# Reshaping a nanobody interface against a Williamsia acetyltransferase

The target is an acetyltransferase (GNAT) family protein from Williamsia.

Target sequence: MPSAHGVVNPVSPRPSGHGPTTPNARVWVAHTPDQAVGMVCLTEYTRMPSPRTSAAGSWGYLGHLYVRPEYRGVGIGARLVDCLLHNAEVRGYRKVILSPSELSMPLYSRHGFTRDNDVMVRRL

Starting nanobody, numbered sequentially along the chain: EVQLVESGGGLVQAGESLRLSCAASGSSISIFLGGWYRQPPGKQREGVAAITADGSTEYAESVKGRFAISKANAKNTVYLQMNSLRPEDTAVYYCKVIDIYGTYWGQGTQVTVSS

Modelled complex:
């Protein structure tokens, strides 16, 4: 019988993602033998070099972190974020950014995320 | 409780190969992700390679084409084959394993590549 700690395996990310045209994305899915119980997505963005700097770089956006309610509280979300961050470090990303909810702030803080107030938003 | 035992490091000359092993012991585990980091002398730790449960791999640009990560699920072991080694590959190499219960680190193994 699967438990709250049942078999959890990631689904290999697909570079071109599914659905609309977006930057390269990688998805990790935690699942029991019967169903998916959590996910997280890393979307890659690449900065083009400018005339004043030859440095190009990539960063990531963490999105779609979700764990089914009956599986929360046992660390699945933390494992998904850890896998995502390891992949980002292997790919050499300069940073990973996200838009947290109030409930997710403690999780992200434990993984070394901090607030940065330099982001401006124009809703369309 | 899961313990990671690393082996395979040492001193080699440039152009030679080494194979690192990282064996997880204790309870049977399902490796969600296996990976390697390294810390060169006087520098920050950096990611080297990752393998996910489905066998997909990712490599740092500096090692693509020279290093290969693999796993043997029956042995709960992650490997790093390091070919065409260069002096800049000199570092302490750390194994990392993630399962659904936690994240585990090896103690580190020294790799030294002389010119």
């Amino acid at each position: 019988m699967p438990s709250a700690h049942g078999v959890v395996n990631p689904v290999s990310p697909r570079p071109s993602g599914h659905g609309p045209t977006t930057p390269n994305a990688r998805v990790w899915v935690a699942h029991t033998p019967d169903q998916a119980v959590g996910m997280v997505c890393l979307t890659e963005y690449t900065r083009m070099p400018s005339p004043r700097t030859s440095a190009a770089g990539s960063w990531g956006y963490l999105g779609h972190l979700y764990v089914r309610p009956e599986y929360r509280g046992v660390g699945i979300g933390a494992r998904l974020v850890d896998c995502l961050l390891h992949n980002a470090e292997v790919r050499g990303y300069r940073k990973v950014i996200l838009s947290p909810s109030e409930l997710s702030m403690p999780l992200y803080s434990r993984h070394g995320f901090t607030r940065d107030n330099d982001v401006m938003v124009r809703r369309l | 409780e899961v313990q990671l035992v690393e082996s395979g490091g040492g001193l080699v000359q440039a152009g030679e190969s080494l194979r690192l092993s990282c064996a997880a012991s204790g309870s049977s585990i399902s490796i969600f992700l296996g990976g390697w980091y390294r810390q060169p002398p006087g520098k920050q730790r950096e990611g080297v390679a990752a393998i996910t449960a489905d066998g997909s791999t990712e490599y740092a640009e500096s090692v693509k084409g020279r290093f290969a990560i693999s796993k043997a699920n029956a042995k709960n072991t992650v490997y790093l084959q390091m070919n065409s080694l260069r002096p800049e590959d000199t570092a302490v190499y750390y194994c990392k394993v993630i399962d659904i219960y936690g994240t585990y680190w090896g103690q580190g193994t020294q790799v030294t590549v002389s010119s």

All structures and changes in binding here are computed predictions, not laboratory measurements.

## The CDRs against the target helix

The first variant carries A50G and I98Y, and it is predicted to bind much worse than the starting design, which remains the parent. Binder I98, in CDR3, lies against R79, D82 and C83 of a target helix, while A50 in CDR2 only grazes target H86 and V90. The variant has no reliable pose. Tyrosine may be too bulky here, though glycine could also loosen CDR2.

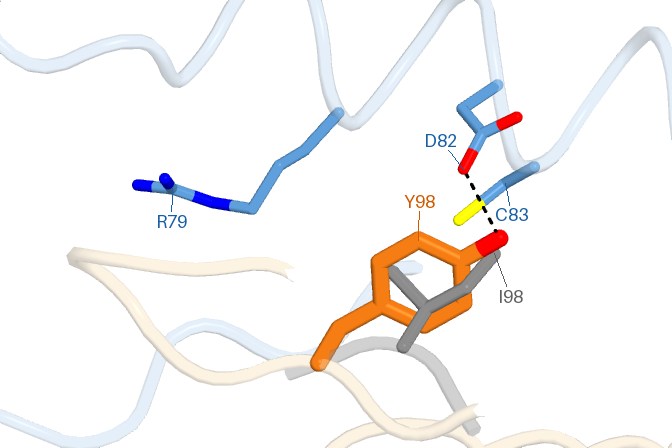
I98Y beside target R79, D82 and C83, with the old side chain gray, the new one orange and the target's residues blue. Here and below, any dashes link polar atoms that lie close in one sampled model; the description keeps to bonds found in a majority of the models.

Combining G35P, Y59F and G102S makes the modelled interaction far weaker. The original residues just brush target H86, V90 and R79, respectively, yet the variant cannot be placed with confidence. With so little contact to lose, a backbone distorted by proline is one plausible cause.

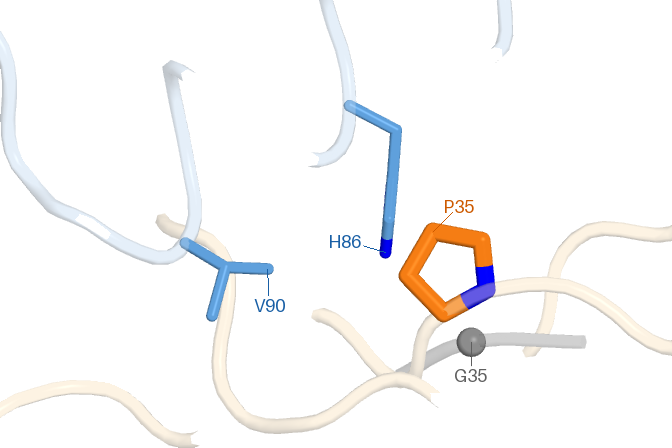
G35P near target H86 and V90, with the variant laid onto the parent's pose.

Y59R, K96M and G102L together are predicted to impair binding severely. In the parent, K96 of CDR3 forms a salt bridge with target D82, which uncharged methionine cannot make. That may contribute, but the new pose is uncertain and the other substitutions could matter as much.

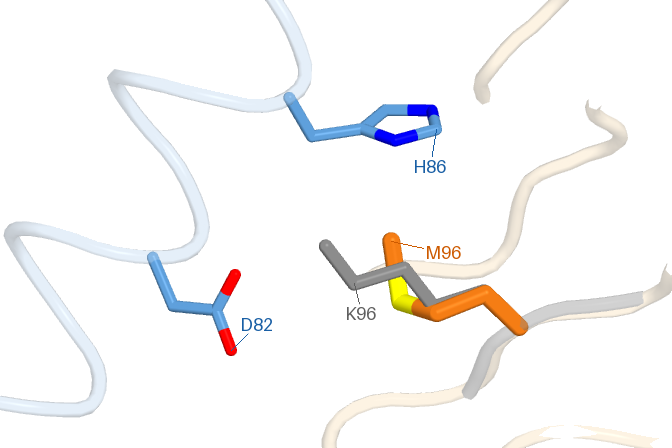
K96M superimposed on the parent's pose, beside target D82 and H86.

With I100L and Y101P in CDR3, predicted binding is essentially unchanged, and the parent is kept. Binder I100 rests on target V8, whereas leucine meets target I76, trading one hydrophobic contact for another. Position 101 skims target R79 either way. The salt bridge from binder K96 to target D82 disappears too, which suggests it is dispensable.

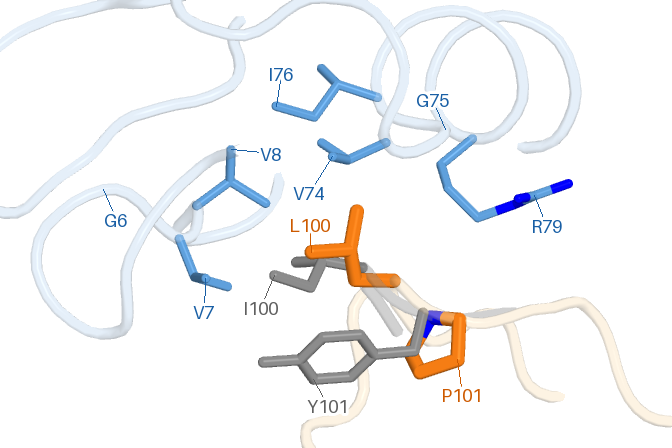
I100L and Y101P with target V8, I76, R79 and their neighbours.

## CDR2, the CDR1 aromatic and their CDR3 neighbours

Pairing E58L with Y101V is predicted to weaken binding. Binder E58, in CDR2, forms salt bridges with target R26 and R91. Leucine keeps the packing on target V90 and R91 and adds N87, but cannot pair with either charge. Position 101 stays marginal, and binder F32 gains contact with target G6. The lost salt bridges probably outweigh the added packing.

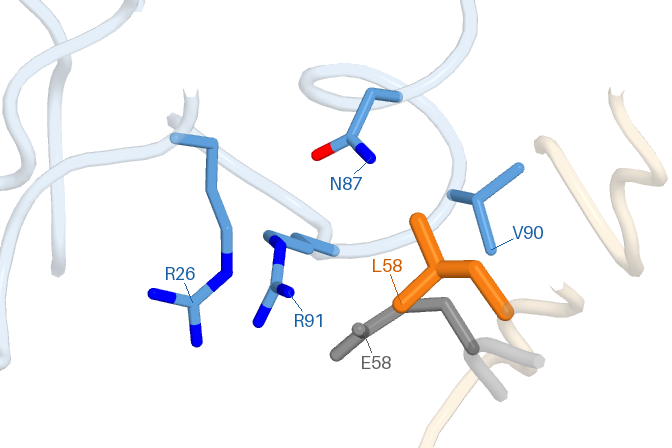
E58L among target R26, N87, V90 and R91.

The variant with F32Y and A50E is predicted to bind far worse. Binder F32, in CDR1, sits among target N9, P10, R79, L80 and C83. A hydroxyl may be awkward in this largely nonpolar site, and glutamate may crowd position 50, but no dependable pose emerges to distinguish the two.

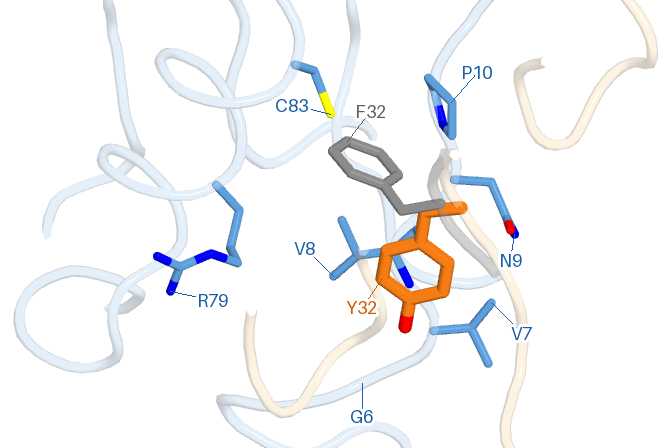
F32Y overlaid on the parent's pose, near target N9, P10, R79 and C83.

When F32Y comes with I100D, the modelled interaction again gets much weaker. Besides the added hydroxyl, a charge replaces the isoleucine that lay on target V8, and the binder's placement becomes uncertain. Suspicion of tyrosine grows, although neither variant tests it alone.

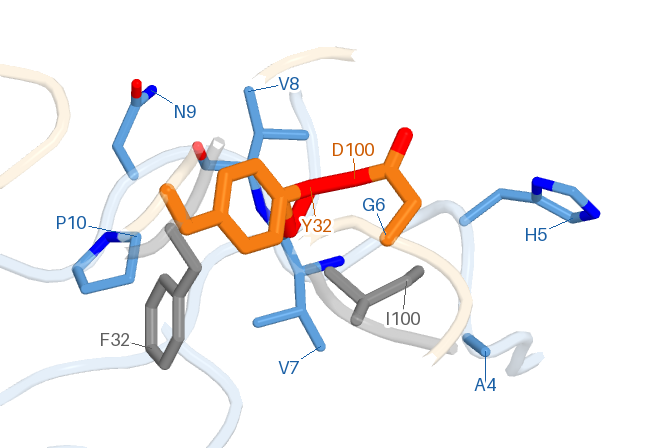
F32Y and I100D along the target stretch from A4 to P10.

I98N with I100N is predicted to weaken binding greatly. The parent's isoleucines cover target R79, D82 and C83 from position 98 and target V8 from position 100. No convincing complex forms with the asparagines, perhaps because polar amides are costly to bury without hydrogen-bond partners.

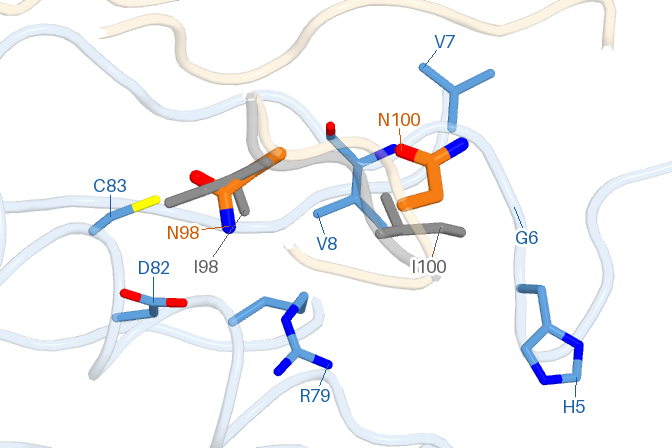
I98N and I100N on the parent's pose, with target V8, R79, D82 and C83.

A variant bearing E58T, D99E and I100L is predicted to bind worse. Its pose is unresolved, but threonine cannot reproduce the salt bridges to target R26 and R91. Binder D99 hardly reaches target R79, and I100L was tolerated alongside Y101P, so position 58 is the likeliest cause.

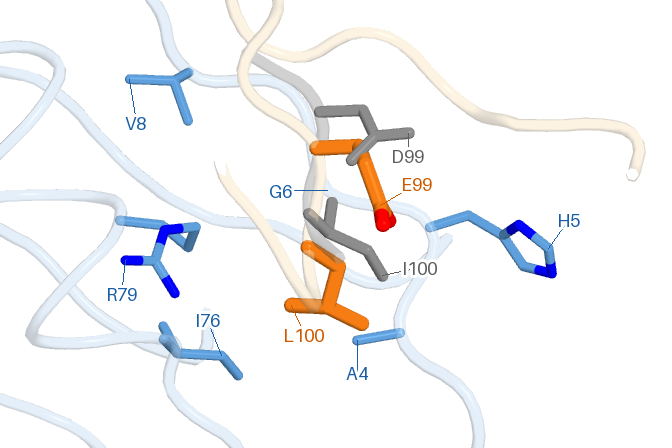
D99E and I100L near target V8, I76 and R79.

Introducing F32I and D99P is predicted to impair binding sharply. Isoleucine removes the flat ring lodged between target P10 and the helix, and proline constrains CDR3 right beside binder I98. Either could explain why this variant finds no clear binding position.

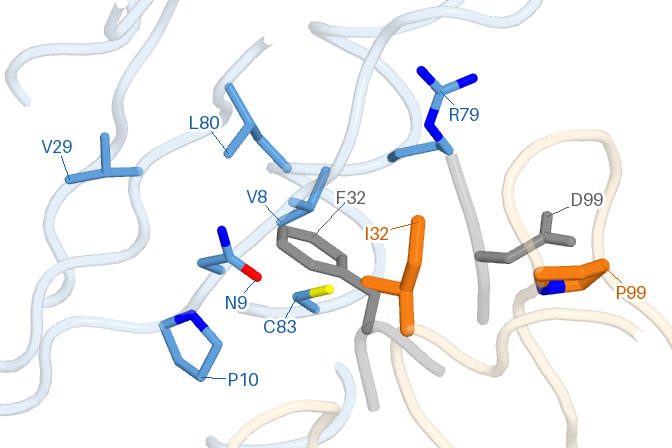
F32I and D99P with target N9, P10, R79, L80 and C83.

With G35S, K96R and Y101I, the modelled interaction becomes far weaker. Arginine preserves the charge that paired with target D82 but is bulkier, and serine adds a side chain near target H86. Crowding is conceivable, though without a trustworthy pose the contacts cannot explain the loss.

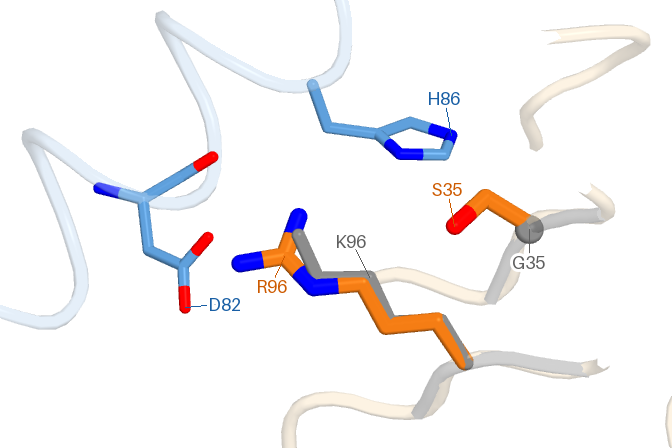
G35S and K96R laid onto the parent's pose, beside target D82 and H86.

G35Y, T52R and D54N yield a variant predicted to bind much worse. In the parent, D54 hydrogen-bonds to target S12, while G35 and T52 lie at the fringes of target H86 and W28. The new pose is doubtful. Asparagine can still form hydrogen bonds, so the two large side chains seem likelier obstacles.

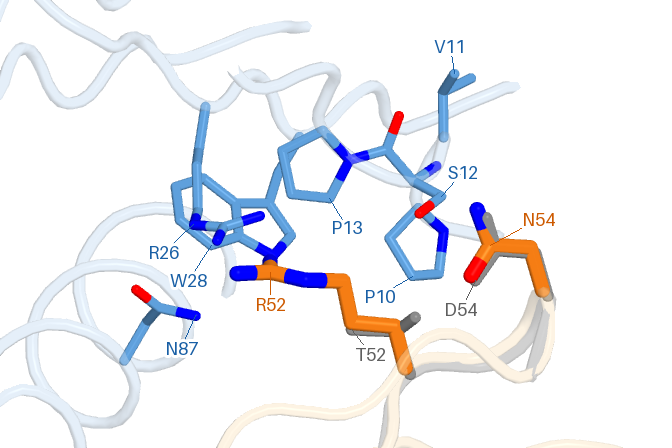
T52R and D54N superimposed on the parent's pose, near target P10, S12, R26 and W28.

Together, E58H and Y101S are predicted to weaken binding drastically. Histidine offers no negative charge to target R26 and R91, and serine removes a ring that only brushed target R79. Although the geometry is unreliable, the result fits the other replacements of binder E58 in suggesting that its charge matters.

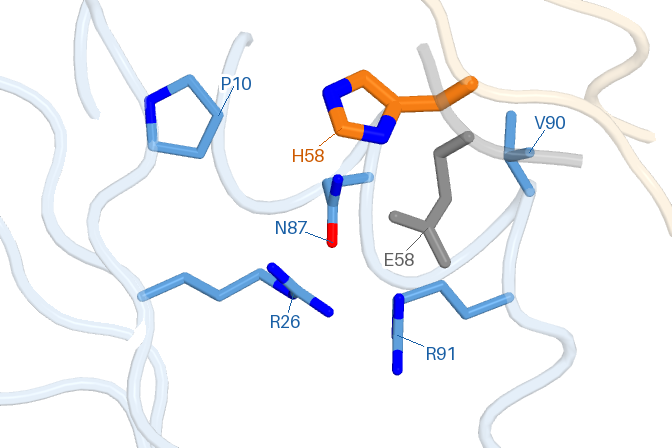
E58H with target P10, R26, N87, V90 and R91.

F32W combined with Y101R is predicted to improve binding, and this variant becomes the parent. Tryptophan keeps contact with target R79 but exchanges N9, P10, L80 and C83 for A30 and I76. Its larger ring plausibly fits better between strand and helix. Binder R101 scarcely meets target R79, so tryptophan is the likelier contributor, though it is not tested alone. The gain comes despite losing the salt bridge from binder K96 to target D82.

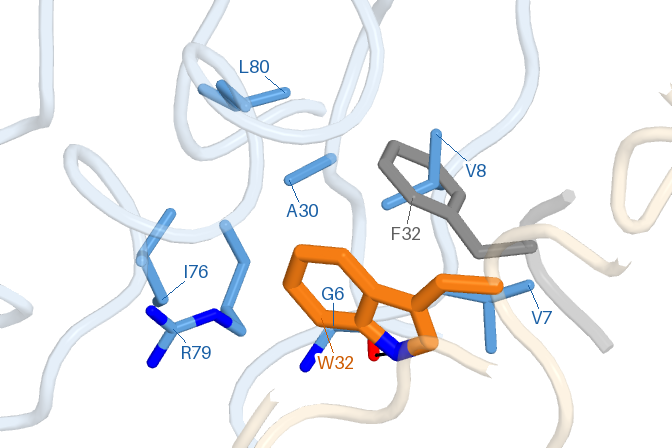
F32W among target G6, V7, V8, A30, I76, R79 and L80.

## CDR1 and CDR2 between helix and N-terminal strand

On this parent, W32Y and A53Y make the modelled interaction much weaker. Binder Y32 leaves target A30, I76 and R79 for the stretch from V7 to P10, hydrogen-bonding to the V8 backbone. Binder Y53 picks up target N9, while binder I100 loses target I76. The new contacts apparently cannot replace the packing around the tryptophan.

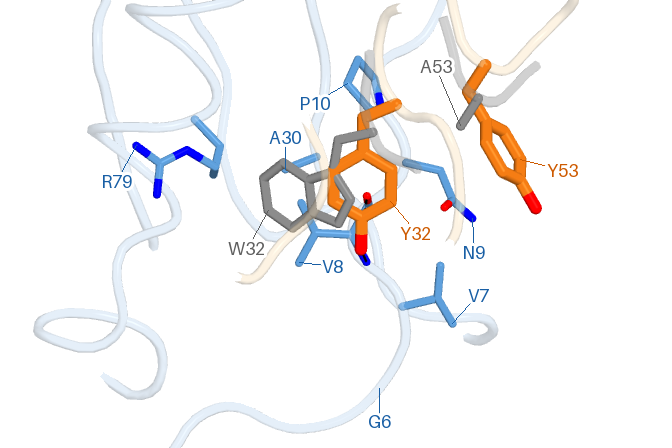
W32Y and A53Y with target V7, V8, N9, P10, A30 and R79.

L33T and G102D leave predicted binding about level, and neither is carried forward. Binder L33 touches target C83 and H86, whereas threonine retains only H86. Position 102 stays peripheral to target R79, and framework Y37 loses its hydrogen bond to target H86. These losses appear either minor or compensated.

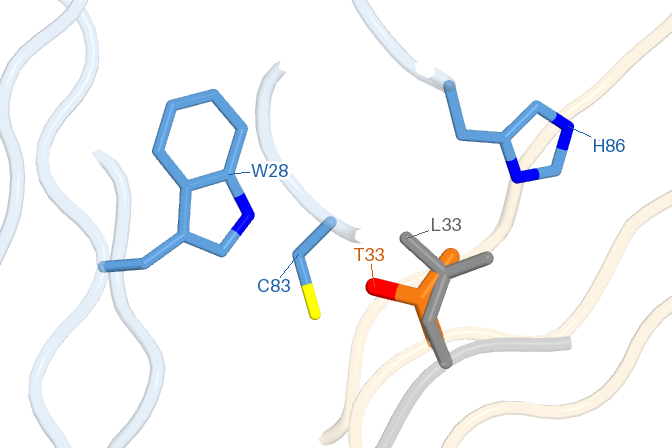
L33T beside target W28, C83 and H86.

The combination of L33I, E58L and K96Q is predicted to impair binding heavily. Binder L33 and K96 both lean on target H86 in the parent, and E58L again removes the charge facing target R26 and R91. The drop exceeds that of the earlier E58L variant, but a different parent and an uncertain pose prevent assigning the difference.

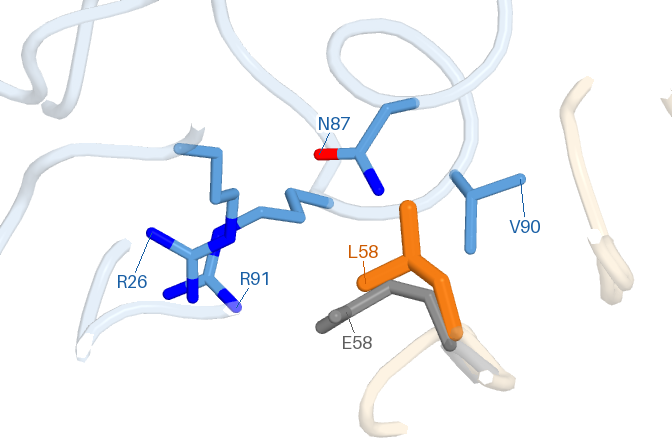
E58L overlaid on the parent's pose, with target R26, N87, V90 and R91.

With G34S, A53S and T103P, the modelled interaction gets stronger, and all three pass into the parent. Binder A53 had no stable contact, but serine hydrogen-bonds to the backbone of target V7, suggesting that a small polar group suits this strand. Proline at 103 replaces a hydrogen bond to target D82 with packing. Binder S34 makes no consistent contact, and binder K96 comes away from target H86. The new hydrogen bond is an attractive explanation, but the credit cannot be divided.

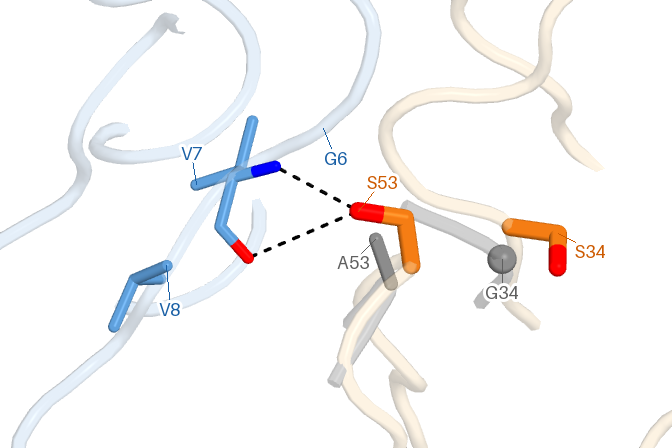
G34S and A53S with target G6, V7 and V8.

Adding L33V and S56T is predicted to strengthen binding, and both are kept. Valine preserves contact with target C83 and H86, while threonine settles against target N9, which serine only grazed. Binder S30 gains a hydrogen bond to the target H5 backbone, and binder T52 now meets target V7 and hydrogen-bonds to N9. Binder I98 loses target R79. The pair may let the nanobody sit closer to the N-terminal strand.

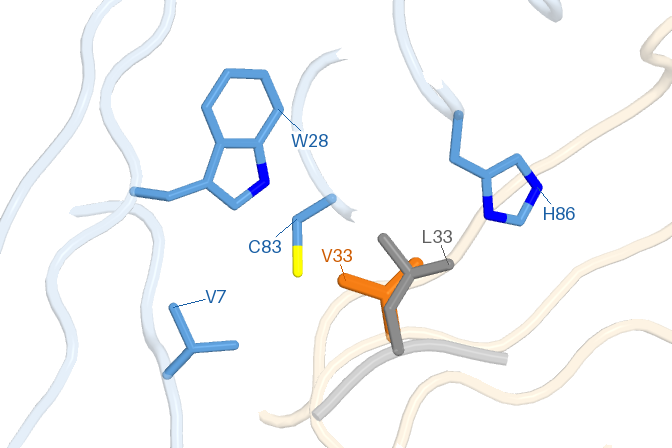
L33V near target V7, W28, C83 and H86.

## The interface as a whole

This last variant is the best design, predicted to bind far better than the start and with a confidently modelled interface. It carries F32W, L33V, G34S, A53S, S56T, Y101R and T103P.

Final sequence: EVQLVESGGGLVQAGESLRLSCAASGSSISIWVSGWYRQPPGKQREGVAAITSDGTTEYAESVKGRFAISKANAKNTVYLQMNSLRPEDTAVYYCKVIDIRGPYWGQGTQVTVSS

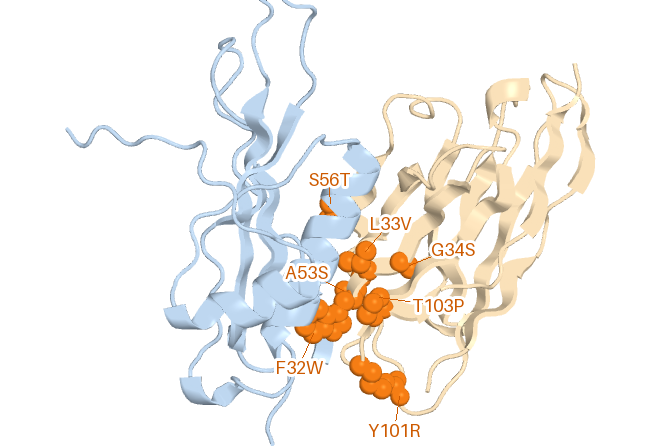
The final complex, with the target pale blue, the binder pale orange and side chains that differ from the start as orange spheres.

The predictions favor a large aromatic at binder position 32, where tryptophan ends up among target A4, G6, V7, A30, I76, R79, L80 and C83. They also favor glutamate at 58, paired with target R26 and R91. Along the helix, compact nonpolar residues fit well: binder V33, A50, I98 and P103 together cover target D82, C83 and H86. Binder K96 again rests on target H86, and framework Y37, never varied, hydrogen-bonds to target E89.

Along the target's N-terminal segment, the preference is for short polar side chains. Binder S30, S53 and D54 hydrogen-bond to the backbone of target H5, V7 and N9, respectively, with binder T52 and T56 packed alongside.

The predictions argue against tyrosine or isoleucine at 32, losing the negative charge at 58, polar replacements at 98 and 100, and replacing G35, although each warning rests on combined substitutions. The salt bridge to target D82 appears optional, and position 101 can accept quite different side chains.